Designing a small binder for Hexamita inflata calmodulin

A phenylalanine at the end of a helix offers an aromatic ring to anything approaching this site on calmodulin from Hexamita inflata. Valines, leucines and isoleucines lie around it, with acidic residues nearby. The binder is a 75-residue helical miniprotein.

Target sequence: MGCSPSKVKPVISTAEIDLTQKDIDEMFKQLDVNGDTSISAAEVHSLVTSFGVTVNLKTIQILIYCADKSGDGTIQKKEMKHLVELILNIEKMQEEFSKAVDSDNENDVKIEEFEHMKNKLGWDIEVPKKNLNRIEFQELIMKYIQD

Starting binder: QESYDERFQEIAKRVRERVEERLESGGGDPDFKEIIREVMSDLKKEEEPDLTWDDQFFLFFSLLIFLIRYFRKKK

Predicted complex (target, then binder):
């Protein structure tokens, strides 16, 4: 039904970055533009787009879906911590993977590098059959989390 | 020649430095949203416009987290 957090081992908690519950509540307030105590993927997309951020609505929908414990398609205040942790862990995984990529030639992720990271992090993802550019890698991670 | 990841880390560092300079200049009571909007706008004008959505999203949330923590500690 919902996303399985057991496929992605948490690397960062909000406590490790000195992010208190008050900070998370303030983030919720900033994202809840309409003030209706719920956050939809469309609201997040509209907000970040208003800041000039280019973002794929589908990716935001997947994040909301994975964090939405209530199953109503939105994030309530009590679910905000889970969404923040999901975002932080996805960003950390991408950052760690990018540090391991051979950046001298291209920004592609090589099959060998992906396999090494997969084994290191304990991910249960099928190793891709080709090198991945950054966009393809991001899509693979989001697909894995969706399943 | 720098890799994409090295360029991204450099850009993120400069973005944080610009925000800190804006906050220290004491130009009134700063609005989180205005600060973030200015920084992201400058980024698109001066830096590579082909930053991935993930990099842009990461920068946005990093700035939001930094500003929220900054104003919590300042008060």
């Amino acid at each position: 039904m919902g996303c399985s957090p057991s496929k992605v081992k948490p690397v960062i908690s909000t406590a490790e970055i000195d992010l208190t519950q008050k900070d998370i509540d303030e983030m919720f307030k900033q994202l809840d533009v309409n003030g209706d105590t719920s956050i939809s993927a469309a609201e997040v997309h509209s907000l970040v787009t208003s800041f000039g951020v280019t973002v794929n609505l589908k990716t935001i929908q997947i994040l909301i879906y994975c964090a939405d414990k209530s199953g109503d398609g939105t994030i309530q205040k009590k679910e905000m911590k889970h969404l923040v942790e999901l975002i932080l862990n996805i960003e950390k995984m991408q950052e760690e993977f990018s540090k391991a990529v051979d950046s001298d030639n291209e920004n592609d992720v090589k099959i060998e590098e992906f396999e090494h990271m997969k084994n290191k992090l304990g991910w249960d993802i099928e190793v891709p059959k080709k090198n991945l550019n950054r966009i393809e890698f991001q899509e693979l991670i989001m697909k894995y989390i969706q399943d | 020649q720098e890799s994409y990841d090295e360029r991204f880390q450099e850009i993120a560092k400069r973005v944080r430095e610009r925000v800190e300079e804006r906050l220290e200049s004491g130009g009134g009571d700063p609005d989180f949203k205005e600060i973030i909007r200015e920084v992201m706008s400058d980024l698109k004008k001066e830096e590579e416009p082909d930053l991935t959505w993930d990099d842009q999203f990461f920068l946005f949330f990093s700035l939001l987290i930094f500003l929220i923590r900054y104003f919590r500690k300042k008060k």

Every structure here is a model, and every verdict on binding is calculated from such models rather than measured. Mutations are always in the binder, and each variant is compared with the baseline, the best design up to that point.

1. What does Phe60Leu do? Prediction: affinity falls steeply in the model. Phe60, on the binder's third helix, rests against the target's Val48, Phe51 and Val53, whereas the leucine variant finds no reliable placement. Leucine is also hydrophobic, so the likely loss is the broad ring that spans this patch.

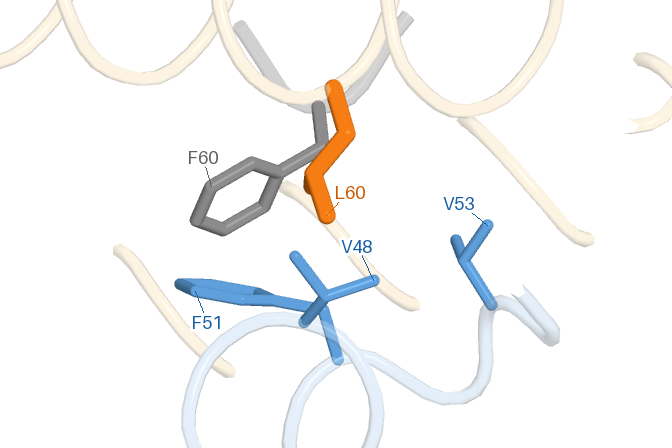
Phe60Leu near the target's Val48, Phe51 and Val53, with the old side chain gray, the new one orange and target residues blue. Throughout, dashed lines are the polar contacts of just the one model drawn; some don't hold up in repeat predictions, and the text doesn't count them.

2. How does Gln56His+Phe61Ile+Ile68Thr fare? Prediction: a large fall in computed affinity. In the baseline's third helix, Gln56 hydrogen-bonds to the backbone of target Thr54, Phe61 touches target Met27 and Ile87, and Ile68 meets target Asp23, Glu26 and Met27. The variant cannot be positioned with confidence, and no single mutation can be blamed.

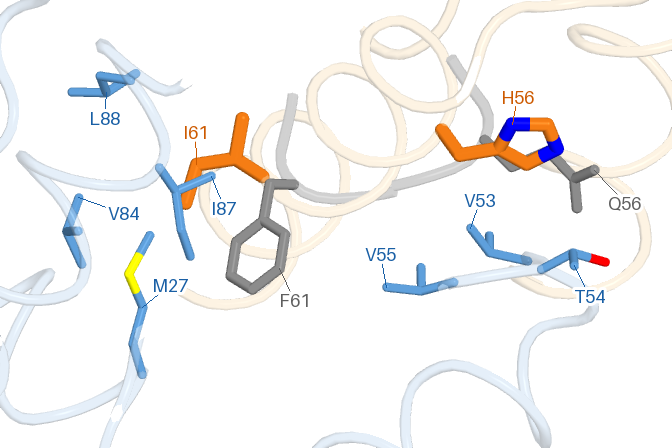
Phe61Ile and Gln56His, with the target's Met27, Thr54 and Ile87.

3. What follows from Lys44Val+Phe58Tyr+Phe61Arg? Prediction: modelled affinity rises, and this becomes the baseline. The binder shifts position. Residue 58 moves from target Glu91 to target Pro10 and Ile90, while Arg61 pairs with that glutamate and hydrogen-bonds to the backbone of target Leu88. Val44, on the second helix, only grazes the target, as the lysine did. The credit cannot be divided among the three.

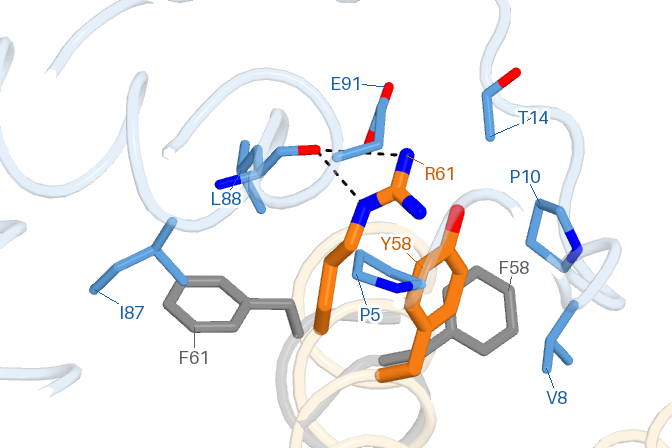
Phe61Arg and Phe58Tyr, with the old binder superimposed on the new pose beside the target's Pro10, Leu88 and Glu91.

4. What about Arg61His+Arg69His+Lys75Leu? Prediction: computed affinity falls sharply, with no dependable binding arrangement. Histidine, shorter and mostly neutral, would struggle to keep Arg61's salt bridge to target Glu91. Arg69 only brushes target Ala15 and Ile17, and terminal Lys75 has no lasting contact, but neither change can be cleared.

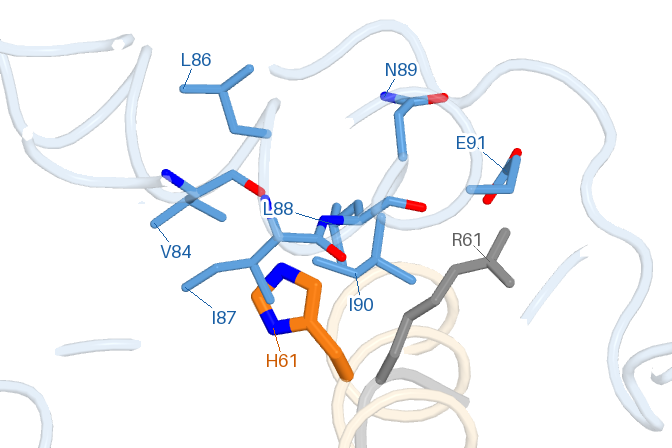
Arg61His, superimposed on the earlier pose, near the target's Leu88 and Glu91.

5. What happens with Arg61Val? Prediction: affinity is expected to rise, and valine is carried forward. The salt bridge to target Glu91 gives way to nonpolar contact with target Ile87 and Leu88, which plausibly suit a compact hydrophobic group. The binder shifts again: its Lys33 pairs with target Asp32, and its Arg37 hydrogen-bonds to the backbone of target Ser50.

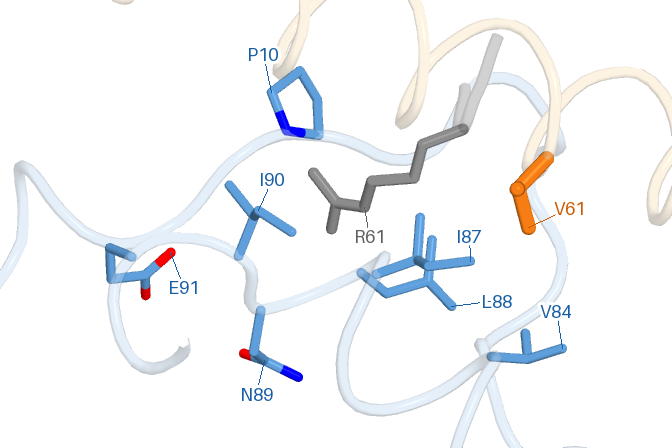
Arg61Val among the target's Ile87, Leu88 and Glu91.

6. Where does Val44Lys lead? Prediction: to a large fall in modelled affinity. Restoring the original lysine leaves the binder without a trustworthy placement. Val44 merely skims target Gly52 and Thr54, so its contacts do not explain the effect, but valine appears to matter in this baseline.

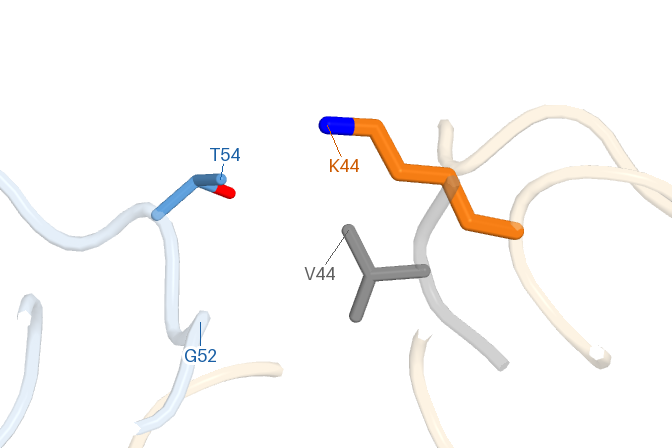
Val44Lys, superimposed on the earlier pose, beside the target's Gly52 and Thr54.

7. What does Phe32Leu+Ile36Val+Gln56Phe do? Prediction: computed affinity falls a long way, and the model settles on no clear complex. On the second helix, Phe32 lies against target Gln30 and Ile36 against target Phe51, and both replacements are smaller. Phenylalanine also lacks the amide with which Gln56 hydrogen-bonds to target Thr54. Any of these losses could contribute.

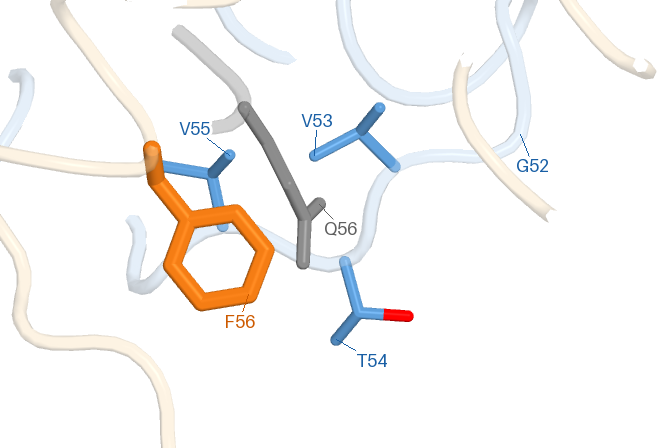
Gln56Phe next to the target's Val53, Thr54 and Val55.

8. How does Asp5Asn+Lys33His+Leu59Phe compare? Prediction: expected affinity falls markedly. His33 still touches target Phe51, but lacks the lysine's salt bridge to target Asp32 and its contact with target Leu31. Residue 5 stays marginal, and residue 59 has no regular partner before or after. The missing charge pair is a possible cause, though it is not tested alone.

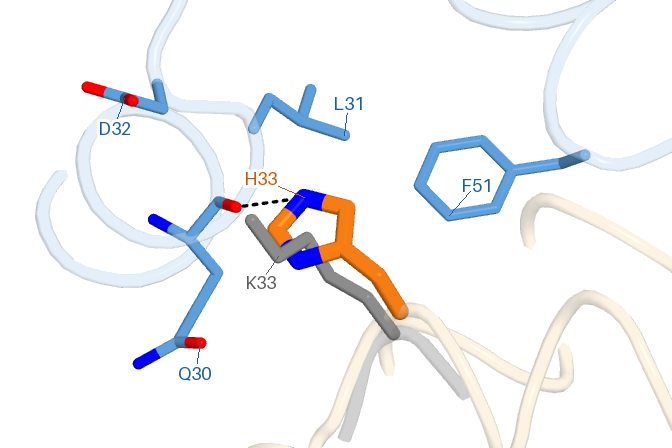
Lys33His with the target's Leu31, Asp32 and Phe51.

9. What comes of Phe32Trp+Phe57Lys+Arg69Glu? Prediction: a steep fall in modelled affinity, with no convincing placement. Phe57 sits among the target's Val48, Val53, Ile60 and Ile87, where burying a lysine's charge should be costly. Glu69 puts a negative charge where arginine paired with target Asp23, and Trp32 adds bulk near target Gln30. Their separate effects are unknown.

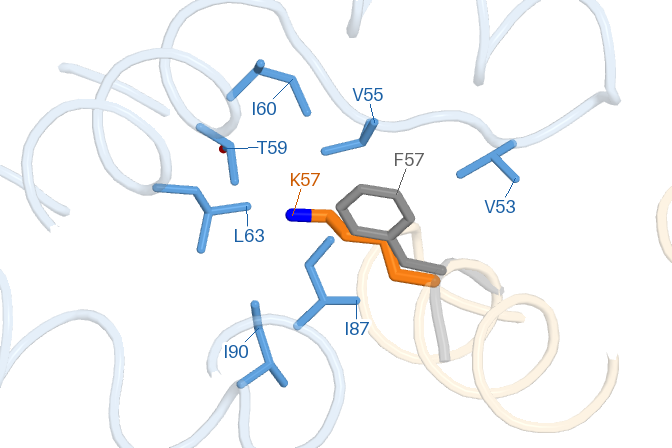
Phe57Lys, superimposed on the earlier pose, among the target's Val53, Ile60 and Ile87.

10. What is the effect of Ala12Arg? Prediction: affinity falls heavily in the calculation. Ala12, on the first helix, has no persistent target contact, yet the arginine variant cannot be placed reliably. The contacts offer no explanation.

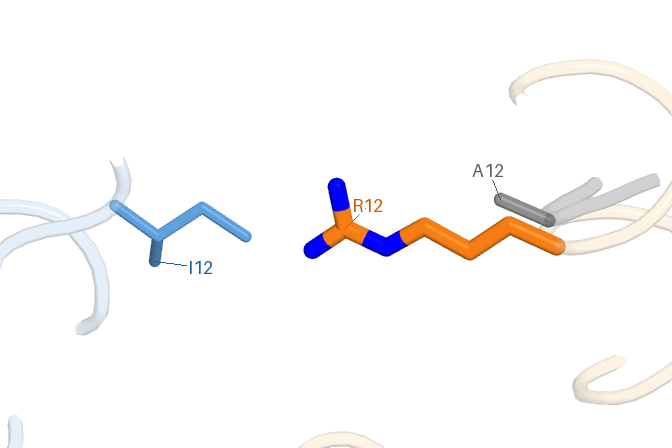
Ala12Arg near the target's Ile12.

11. How does Ile68His fare? Prediction: computed affinity falls by a wide margin, and the binder's position becomes uncertain. Ile68 leans on target Glu26 and Met27. A polar ring probably fits the methionine and the glutamate's hydrocarbon stem less well than isoleucine does.

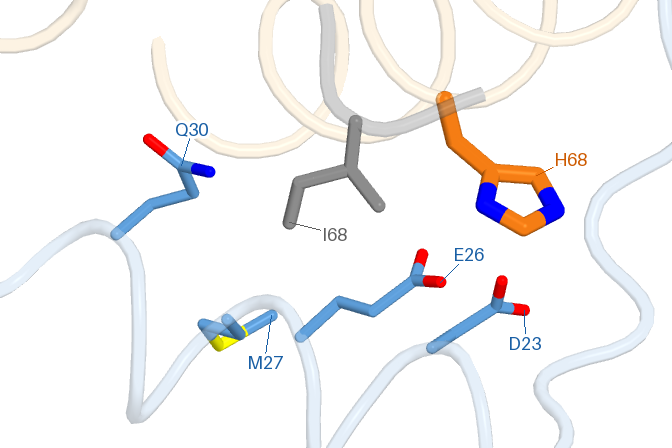
Ile68His, superimposed on the earlier pose, beside the target's Glu26 and Met27.

12. What happens with Gln56Trp+Leu64Trp+Arg69His? Prediction: a large fall in expected affinity. Trp64 keeps the leucine's contacts with target Met27 and Leu31 and also reaches target Gln30 and Leu47. However, Trp56 loses the hydrogen bonds to target Thr54, and His69 has a hydrogen bond to target Asp23 in place of a salt bridge. Binder Lys33 and Arg37 lose their polar links too, so the added packing may come at the expense of the surrounding fit.

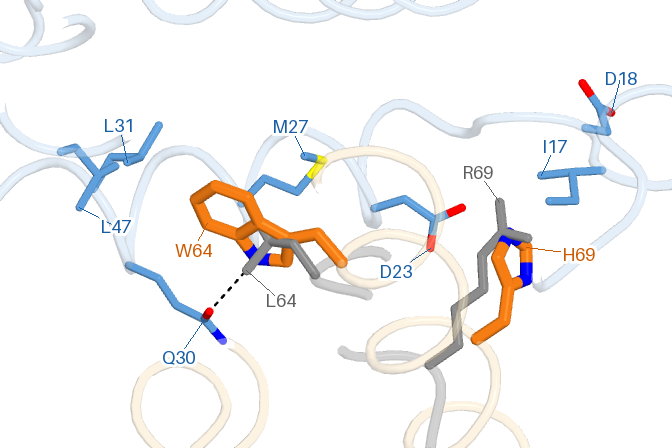
Leu64Trp and Arg69His, with the target's Asp23, Met27, Gln30 and Leu31.

13. What does Lys33Tyr+Arg37Gln+Phe60Ile bring? Prediction: modelled affinity falls sharply, leaving no credible placement. All three original residues touch target Phe51, and Lys33 and Arg37 also make polar links to target Asp32 and Ser50. Removing the ring at binder position 60 echoes variant 1, although here it is not isolated.

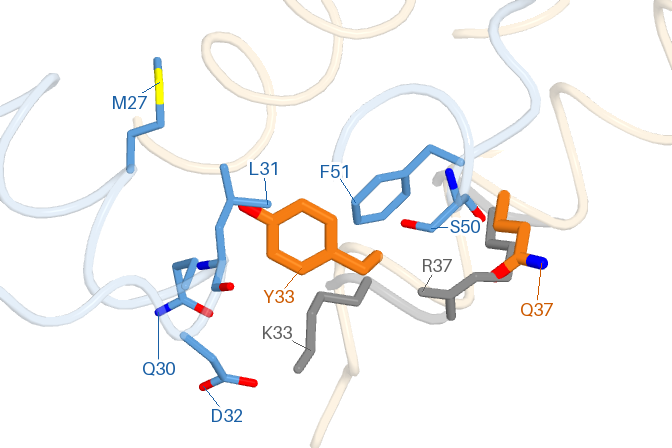
Lys33Tyr and Arg37Gln, superimposed on the earlier pose, near the target's Asp32, Ser50 and Phe51.

14. What about Asp5Gln+Ala12Ile+Arg16Gln? Prediction: computed affinity holds about level, and the baseline stays. On the first helix, Ile12 gains contact with target Pro10, Gln16 touches target Ile12 as the arginine did, and Gln5 only grazes target Val8. This edge of the interface seems to accept some variation.

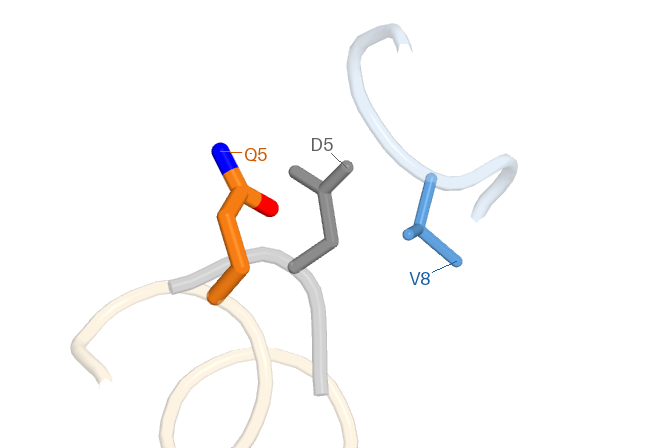
Asp5Gln, with the old binder superimposed on the new pose near the target's Val8.

15. What follows from Gln9Arg+Ile36Leu+Phe71Arg? Prediction: expected affinity rises, making this the baseline. Arg71 forms a salt bridge with target Glu26, where phenylalanine had no stable partner. Arg9 adds target Val8 to the existing contact with target Pro10, and Leu36 stays against target Phe51. The new charge pair is an appealing explanation, but the three mutations arrive together.

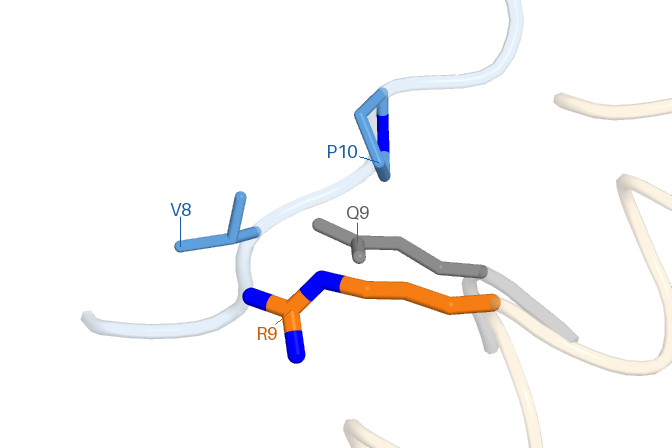
Gln9Arg alongside the target's Val8 and Pro10.

16. How does Ala12Arg+Lys33Arg+Phe57Leu compare? Prediction: modelled affinity is essentially unchanged, so the baseline is kept. Leu57 retains target Val48, Val53 and Ile87 but loses target Val55 and Ile60. Arg33 exchanges the salt bridge to target Asp32 for hydrogen bonds to target Gln30. Arg12 loses the alanine's contact with target Val11, yet the setback of variant 10 does not recur, suggesting that its effect depends on the rest of the sequence.

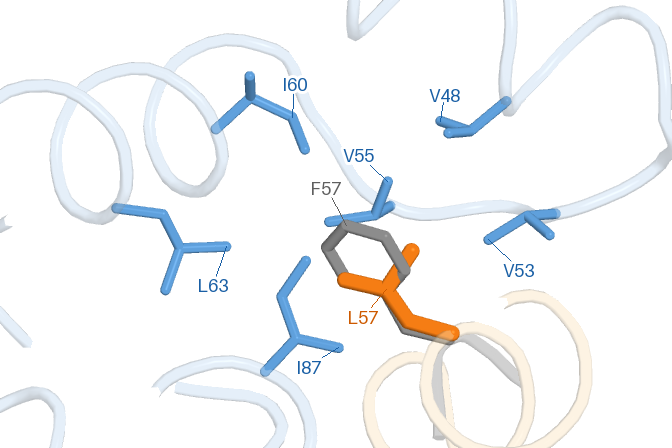
Phe57Leu amid the target's Val48, Val53, Val55, Ile60 and Ile87.

The best design overall is variant 15, which carries Gln9Arg+Ile36Leu+Lys44Val+Phe58Tyr+Phe61Val+Phe71Arg relative to the start. Its predicted affinity is far higher, and its interface is modelled with confidence.

Final binder: QESYDERFREIAKRVRERVEERLESGGGDPDFKEILREVMSDLVKEEEPDLTWDDQFYLFVSLLIFLIRYRRKKK

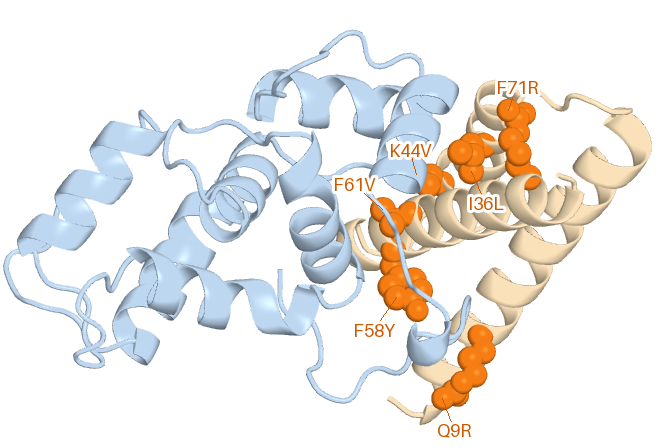
The final complex, with the target pale blue, the binder pale orange and side chains that differ from the start as orange spheres.

What does this target want from a binder? The predictions favor a hydrophobic face on the third helix. That means an aromatic ring at binder position 60 against target Phe51, phenylalanine or possibly leucine at 57, valine at 61 against target Ile87 and Leu88, and leucine at 64 and isoleucine at 68 along target Met27. They also favor valine at binder position 44, for reasons the contacts leave unclear.

Around that face, the favored design uses polar partners, though none is tested alone. Binder Gln56 hydrogen-bonds to target Thr54, and binder Lys33, Arg71 and Arg72 pair with target Asp32, Glu26 and Asp23, respectively.

The predictions argue most directly against leucine at binder position 60, histidine at 68 and lysine at 44. Combinations that place a charge at 57 or a ring at 56 also fare poorly, and arginine at 12 is risky, depending on context.